Q: The target is a snaclec 5-like protein from Euacanthomorphacea, possibly a single domain of it: MNDSAPPLILIRENKTWAEALDYCRENYNDLVSVYDRHIQGWAAEKAKLADSPYVWLGIRYTCTMGFWFWVGGQQPCYENWAQGKGTGDCEMSGAMERAGDSQWFSLSDAQRLNFICSNNTNVD

The starting binder is a nanobody: QVQLQESGGGTVQPGGSLKLSCSAAPERIYRIDEYGWFRQAPGQEREFVAGIFLLFGYTYYADSVKGRFTISRDNAMNAVYLQMNSVKAEDTAVYYCAAVDYGRDLRKIESVSYWGQGTQVTVSS

The two are predicted to dock like this:
Amino acid sequence: MNDSAPPLILIRENKTWAEALDYCRENYNDLVSVYDRHIQGWAAEKAKLADSPYVWLGIRYTCTMGFWFWVGGQQPCYENWAQGKGTGDCEMSGAMERAGDSQWFSLSDAQRLNFICSNNTNVD
Amino acid sequence: QVQLQESGGGTVQPGGSLKLSCSAAPERIYRIDEYGWFRQAPGQEREFVAGIFLLFGYTYYADSVKGRFTISRDNAMNAVYLQMNSVKAEDTAVYYCAAVDYGRDLRKIESVSYWGQGTQVTVSS
């Protein structure tokens, strides 16, 4: 029998991406990694309950290496960027829109948004 | 704030080897994607030497040191190393440990977020 959805927790506090990362890593496991469509579905349901127009995800652009990556290290096979909205640049991170099709947008790290933590640990 | 401390500098003969270490505090640094090394010879500008992207372990080097220097990381010790092999007189410099916050370009000196105090490497017979 497959495991249930990983526990995703919407944090209804507006924080910068870095503050959100710190919060999730101190209180849960990590900012959410949306590496497949099942997790996308679960994250979208949480995002609809947000107070901000977007919620931070655990995806960040490295301008040294020139790619987007999940901070949890998962392979970035699945993408849901809104058309033309996944353009990477220094100090940019990915967020999911609360409304619409719950697509991802590249936004300045400095924006203060609600965010989704995952509590999926590999150790018990 | 991140504090960086270098060690391992000293005098080495041409063709020899030396290993530099950089320790970082606090022990848990969530916001740092990359560590690296810069160096500065007397009368010259500080220049990039080597970097490592922590999550995936990707390493990258200035052309002048490629093939001779190796950057590495010890996750348990929260330390970054620079193994200097086949050293040359032109490698004489103060070596600085460097780190960047997420999203910055370590190869650009103006983008470096944190610096160590430096350790002297002298290549002489």

Where do they meet?

A: The nanobody's CDR2 loop covers a hydrophobic target patch around Met65, Phe67 and Phe69. CDR1 reaches the target's helical Asp22 and Arg25 and strand residue Arg60, while CDR3 gathers around its loop residue Thr64. Numbering is sequential along each chain and follows no antibody scheme. All structures and outcomes here come from computation, not measurement.

Q: The first design combines Y102F and D105N in CDR3. Binder Tyr102 rests against target Ala18, Arg60 and Asp109, while Asp105 only grazes target Cys63 and Thr64. What happens?

A: The predicted effect is positive, and this becomes the working design. Phe102 contacts target Trp17, Ala18 and Arg60, Asn105 settles against Cys63, and binder Arg107 gains packing against Thr64. Shedding a hydroxyl and a charge may ease burial, though neither mutation is tested alone.

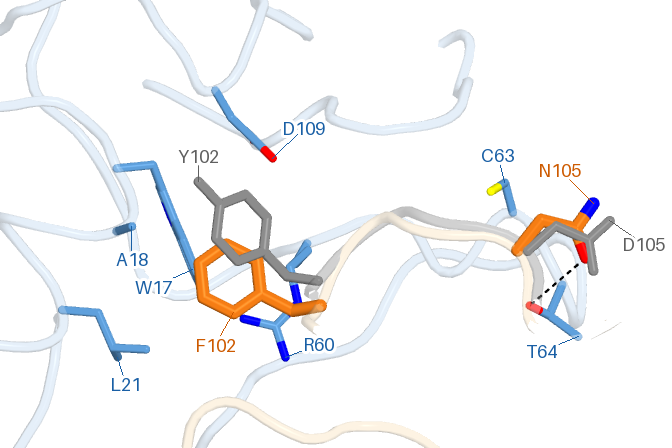
Y102F and D105N near target Trp17, Arg60 and Cys63, with old side chains gray, new ones orange and target residues blue. Throughout, dashed lines are the polar contacts of just the one model drawn; the description keeps to bonds found in a majority of the models.

Q: What about D33Q with F53M? Binder Asp33 forms a salt bridge with target Arg60, and Phe53 touches target Thr62, Met65, Phe67 and Phe69.

A: This ranks far lower than the working design. No reliable pose emerges, so the loss of a charge pair and an aromatic ring is only a plausible explanation.

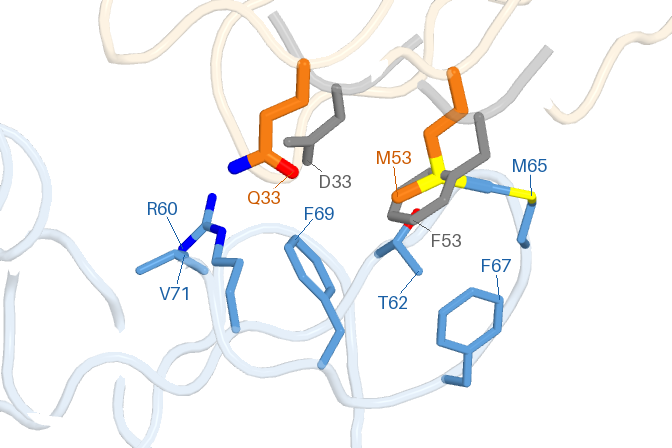
D33Q and F53M beside target Arg60, Met65, Phe67 and Phe69.

Q: Binder Asn105 touches target Cys63, and the backbone of Leu106 hydrogen-bonds to target Thr64. How do N105Y and L106I fare?

A: Predicted affinity decreases sharply. The binder cannot be placed with confidence; perhaps a bulky ring or branching near the backbone disturbs the shape of CDR3.

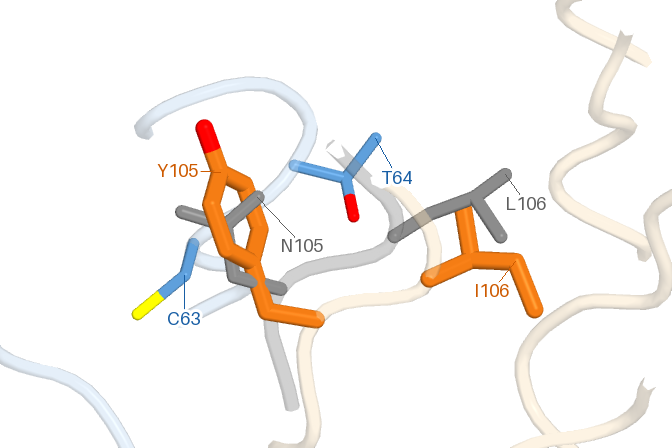
N105Y and L106I with target Cys63 and Thr64.

Q: And F53L with F102M? Binder Phe53 sits on the hydrophobic patch, and Phe102 meets target Trp17, Ala18 and Arg60.

A: The design is predicted to bind much worse, and its geometry is uncertain. Both replacements remain hydrophobic, suggesting that ring shape matters at one or both positions.

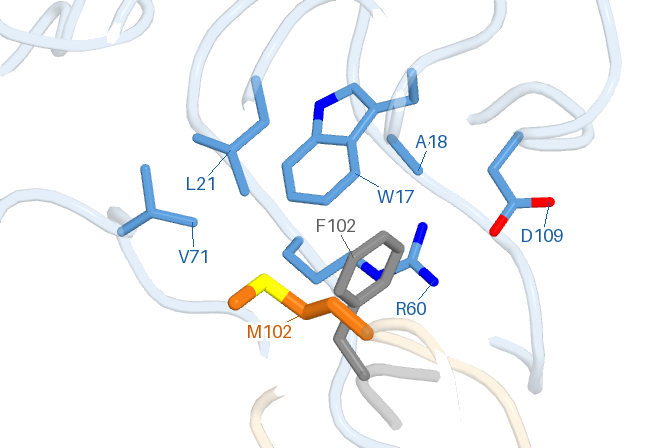
F102M among target Trp17, Ala18 and Arg60.

Q: Next come L55E and G103A. Binder Leu55 lies against target Phe69, Val71 and Gly73, while Gly103 shares a backbone hydrogen bond with target Glu91.

A: The predicted effect is strongly negative, with no trustworthy pose. Glutamate may be costly to bury on a nonpolar surface, and alanine may restrict a backbone shape that glycine allows.

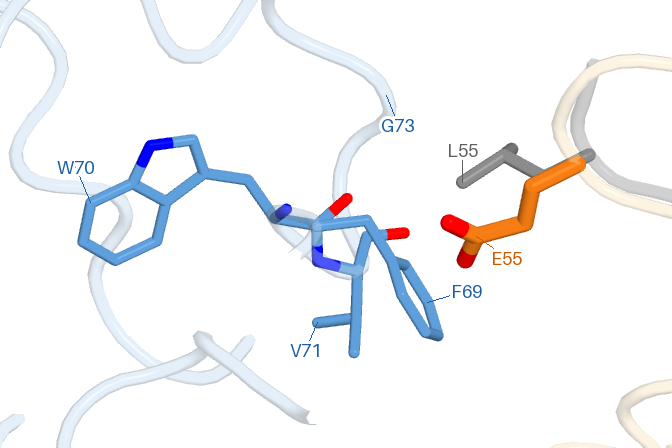
L55E overlaid on the earlier design's pose, near target Phe69, Val71 and Gly73.

Q: What of Y30L and F53H? Binder Tyr30 touches target Asp22 and Arg25, with a backbone hydrogen bond to the latter, and Phe53 covers the hydrophobic patch.

A: The pair ranks much lower and leaves the new contacts unresolved. Leucine may cover the helix less well, or polar histidine may suit the patch poorly.

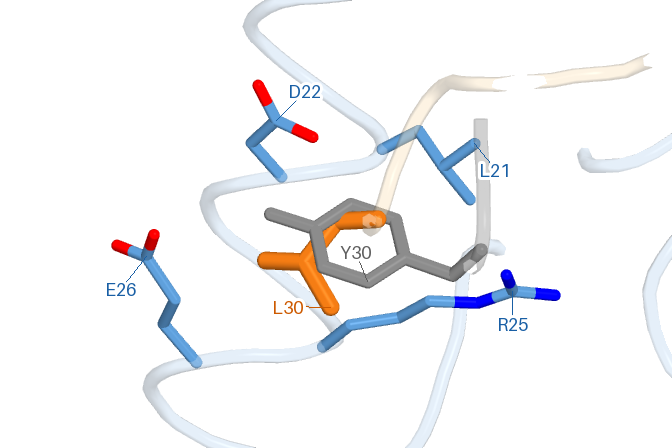
Y30L beside target Asp22, Arg25 and Glu26.

Q: Suppose the mutations are Y30F and L55Y, replacing that same tyrosine on the target helix and the leucine against target Phe69, Val71 and Gly73?

A: Predicted affinity decreases greatly, and no dependable arrangement appears. Tyrosine might be too large at binder position 55, but the missing hydroxyl at 30 could also contribute.

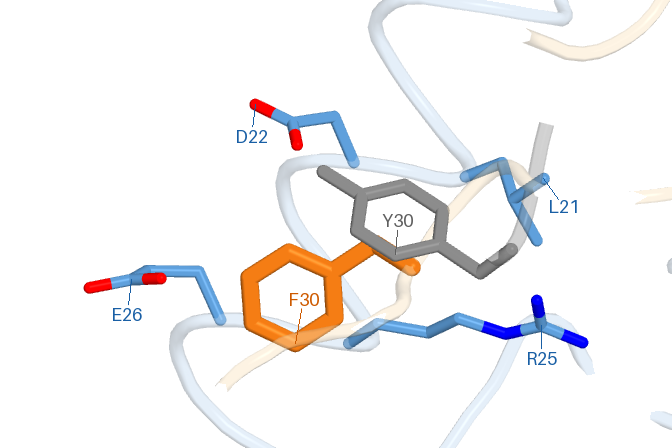
Y30F near target Asp22, Arg25 and Glu26.

Q: Binder Phe56 contacts target Phe67, Phe69 and Gly73. Binder Arg104 has a salt bridge to target Glu91 and a backbone hydrogen bond to Thr64. What do F56G and R104L do?

A: They have a large negative predicted effect. The pose is too uncertain to interpret, although removing a ring from the patch and a charge from the salt bridge could each be costly.

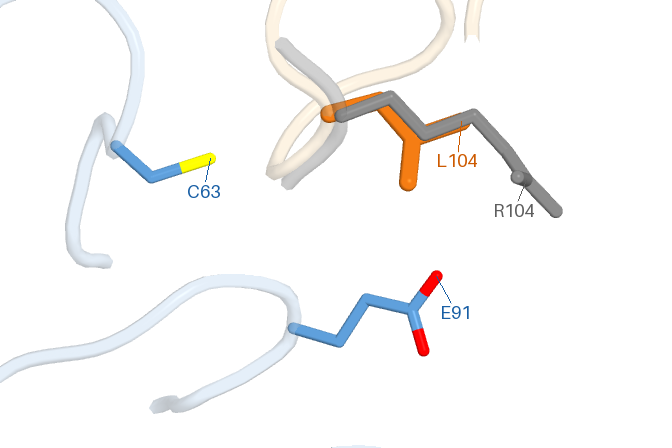
R104L overlaid on the earlier design's pose, with target Cys63 and Glu91.

Q: How about E34D and L55A? Binder Glu34 touches and hydrogen-bonds to target Thr64, and Leu55 meets target Phe69, Val71 and Gly73.

A: The ranking is essentially unchanged, so the working design stays. Asp34 touches Thr64 without the hydrogen bond, and Ala55 only brushes Phe69. Binder Tyr30 also loses its hold on target Arg25, and Arg107 its packing against Thr64. These losses do not explain the level result.

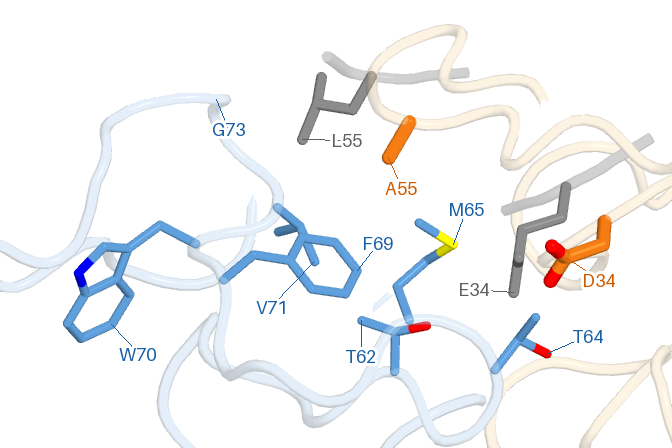
E34D and L55A with target Thr64, Phe69 and Val71.

Q: And Y30R with R104H? Binder Tyr30 lies along target Asp22 and Arg25, while Arg104 engages target Glu91 and Thr64.

A: This design is predicted to bind worse. Arg30 forms salt bridges with target Asp22 and Glu26, but His104 hardly reaches Cys63, Thr64 or Glu91. The new charge pairs apparently fail to offset the lost interactions.

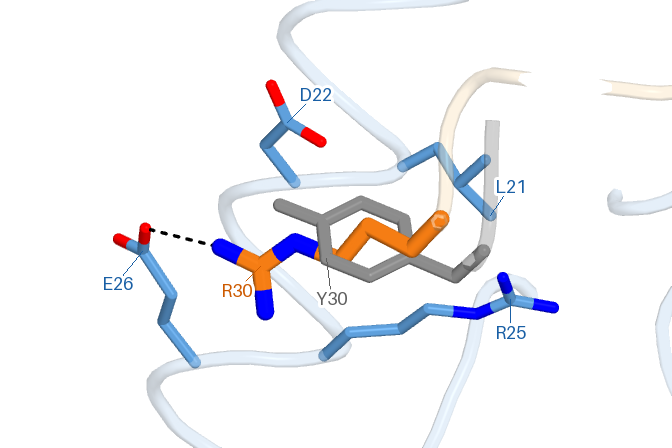
Y30R beside target Asp22, Arg25 and Glu26.

Q: Binder Glu34 and Arg107 both lean on target Thr64, with Glu34 also hydrogen-bonding to it. What follows from E34D and R107F?

A: Predicted affinity increases, and both mutations join the working design. Asp34 and Phe107 each touch Thr64, without that hydrogen bond. A ring may suit threonine's methyl group better than a flexible, charged side chain does. However, E34D previously had a different partner, so neither contribution is isolated.

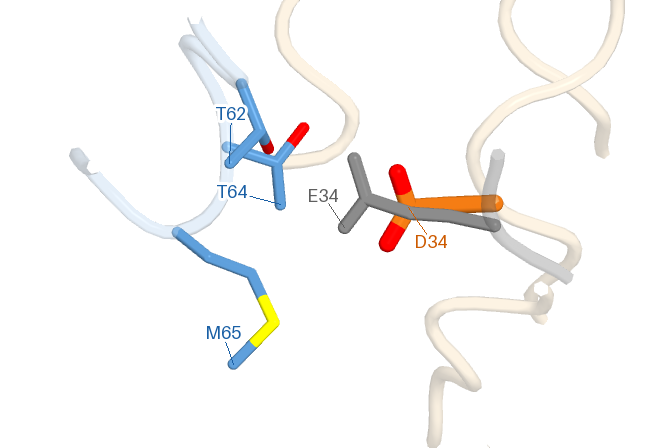
E34D near target Thr62, Thr64 and Met65.

Q: What about D33E and D101E? Binder Asp33 pairs with target Arg60, whereas binder Asp101 has no persistent target contact.

A: This ranks higher and becomes the working design. Glu33 trades the salt bridge for packing and a hydrogen bond with target Thr62. Binder Tyr30, Arg31 and Phe102 gain packing against target Glu26, Asp22 and Phe69, respectively. The longer side chain at 33 may let the interface settle differently, though Glu101 could act indirectly.

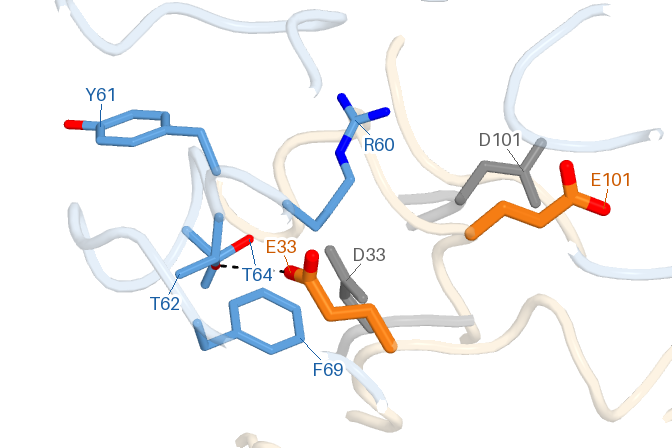
D33E and D101E with target Arg60, Thr62 and Phe69.

Q: Binder Arg31 touches target Ala18 and forms a salt bridge with Asp22. Binder Phe102 now meets target Trp17, Leu21, Arg60 and Phe69. How do R31V and F102A compare?

A: They rank far lower. Val31 scarcely reaches Asp22, and Ala102 keeps only Trp17 and Arg60. Binder Glu33 shifts from target Thr62 to Arg60 and Phe69, and Tyr30 gains a hydrogen bond to Asp22. Those adjustments probably cannot replace the missing charge and ring.

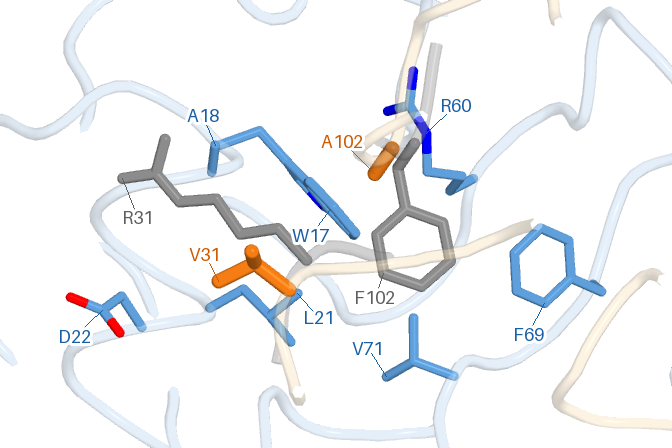
R31V and F102A among target Trp17, Leu21, Asp22 and Arg60.

Q: And D34N with Y58W? Binder Asp34 rests on target Thr64, and Tyr58 on target Met65 and Phe67.

A: Predicted affinity stays about the same, and neither mutation is kept. Asn34 still touches Thr64, suggesting that charge is dispensable there. Trp58 retains Phe67 but not Met65, and binder Phe53 loses target Thr62.

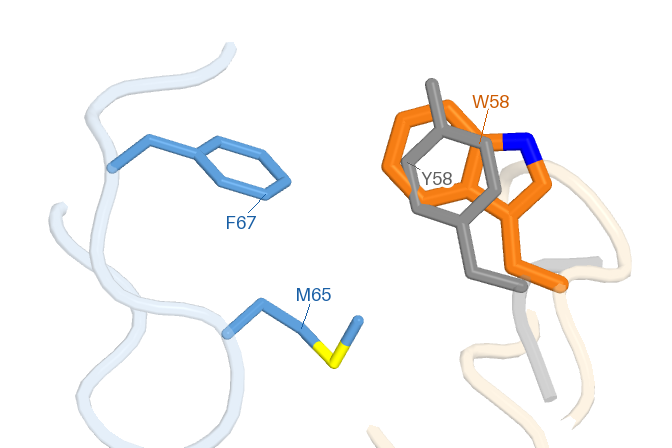
Y58W beside target Met65 and Phe67.

Q: What happens with F102Y and N105I? Binder Phe102 sits among target Trp17, Leu21, Arg60 and Phe69, and Asn105 against target Cys63.

A: The predicted effect is strongly negative. Both positions keep their partners, with Tyr102 adding target Val71 and Ile105 adding Cys90, while binder Tyr30 loses target Glu26. The contacts do not account for so large a drop, though burying the hydroxyl may carry a cost.

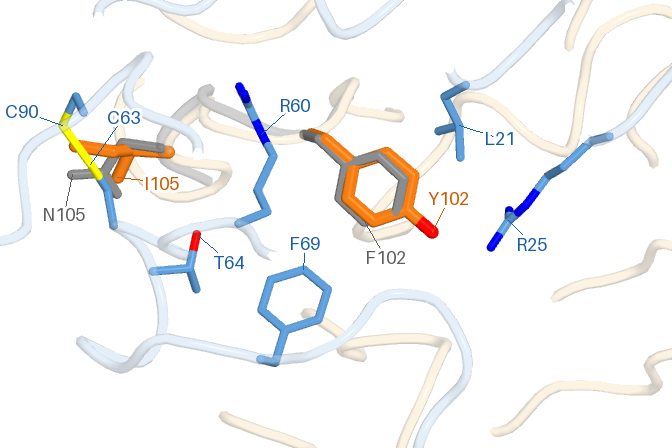
F102Y and N105I near target Leu21, Arg60, Cys63 and Cys90.

Q: Next are F56I and L106Q. Binder Phe56 touches target Phe67, Phe69 and Gly73, and Leu106 bonds through its backbone to target Thr64.

A: The design is predicted to bind far worse and has no convincing pose. Isoleucine may cover the target's rings poorly, or glutamine may unsettle CDR3.

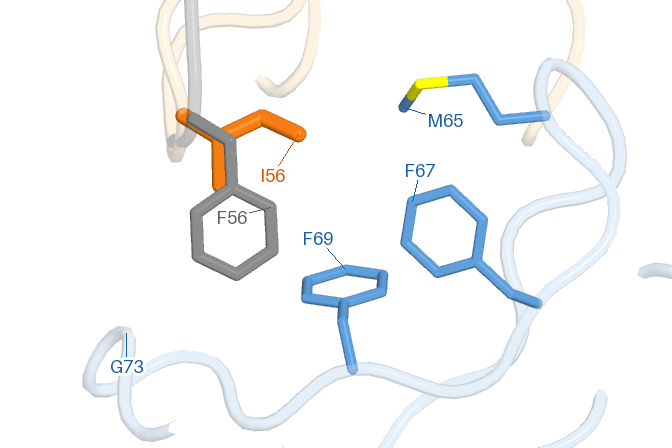
F56I with target Phe67, Phe69 and Gly73.

Q: How about Y30F with F56G? Binder Tyr30 now contacts target Arg25 and Glu26, and Phe56 still lies on the hydrophobic patch.

A: Predicted affinity decreases steeply. Phe30 keeps the helix contacts and adds target Asp22, but Gly56 makes no lasting contact. Binder Phe53 and Tyr58 also lose target Thr62 and Phe67, respectively. This suggests weakened CDR2 packing, although the mutations are not separated.

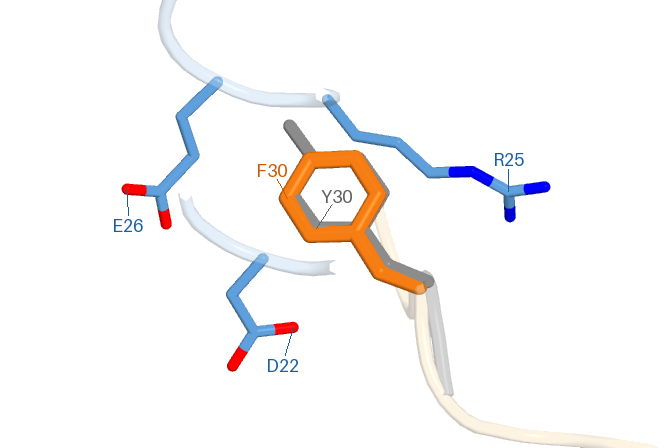
Y30F alongside target Asp22, Arg25 and Glu26.

Q: Binder Glu33 hydrogen-bonds to target Thr62, and Tyr58 touches target Met65 and Phe67. What do E33Q and Y58E give?

A: They give a design that ranks much lower. Gln33 merely skims target Arg60 and Phe69, and Glu58 keeps only Met65. Binder Arg31 gains a salt bridge to target Glu26 and Gly103 a backbone hydrogen bond to Arg60, but binder Tyr30, Arg31 and Phe53 each lose some packing. Losing the Thr62 bond and placing a charge on the patch are both plausible causes.

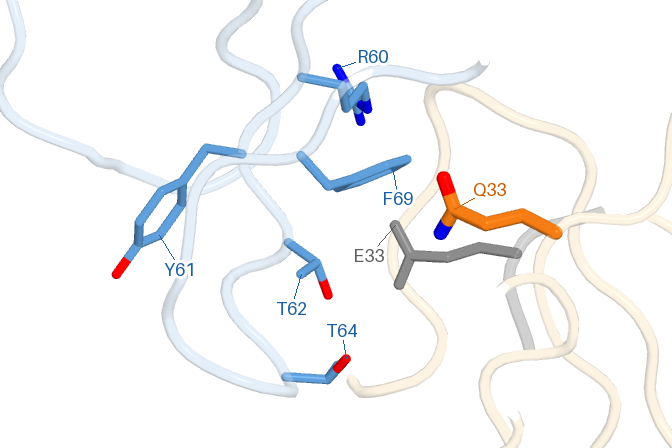
E33Q near target Arg60, Thr62 and Phe69.

Q: Which design is best overall?

A: The working design carrying D33E, E34D, D101E, Y102F, D105N and R107F ranks far higher than the start, and its interface is predicted with confidence. Its sequence is: QVQLQESGGGTVQPGGSLKLSCSAAPERIYRIEDYGWFRQAPGQEREFVAGIFLLFGYTYYADSVKGRFTISRDNAMNAVYLQMNSVKAEDTAVYYCAAVEFGRNLFKIESVSYWGQGTQVTVSS

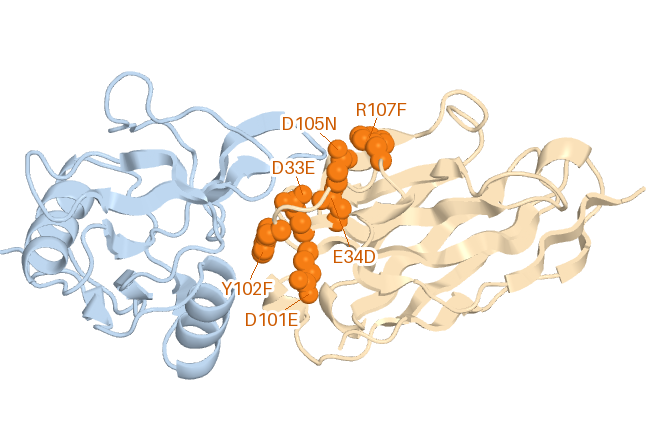
The whole final complex, with the target pale blue, the binder pale orange and side chains that differ from the start as orange spheres.

Q: What does this target want from a binder?

A: Since the mutations come in pairs, preferences at single positions are inferences. The predictions favor aromatic rings at binder positions 53, 56 and 58 over the target's Met65, Phe67 and Phe69 patch, flanked by binder Leu55 and Tyr60. They also favor phenylalanine at 102, among target Trp17, Leu21, Arg60 and Phe69.

Around that core, they favor binder Tyr30 on the target helix, Arg31 paired with target Asp22, and Glu33 reaching target Thr62. Binder Asn105 meets target Cys63, while Asp34, Phe107 and the Leu106 backbone surround target Thr64.

There is some latitude for asparagine at binder position 34, alanine at 55 and tryptophan at 58. The predictions disfavor designs that strip the core rings, put acidic side chains on the hydrophobic patch, or replace Gly103, Arg104, Asn105 or Leu106 in the binder's CDR3.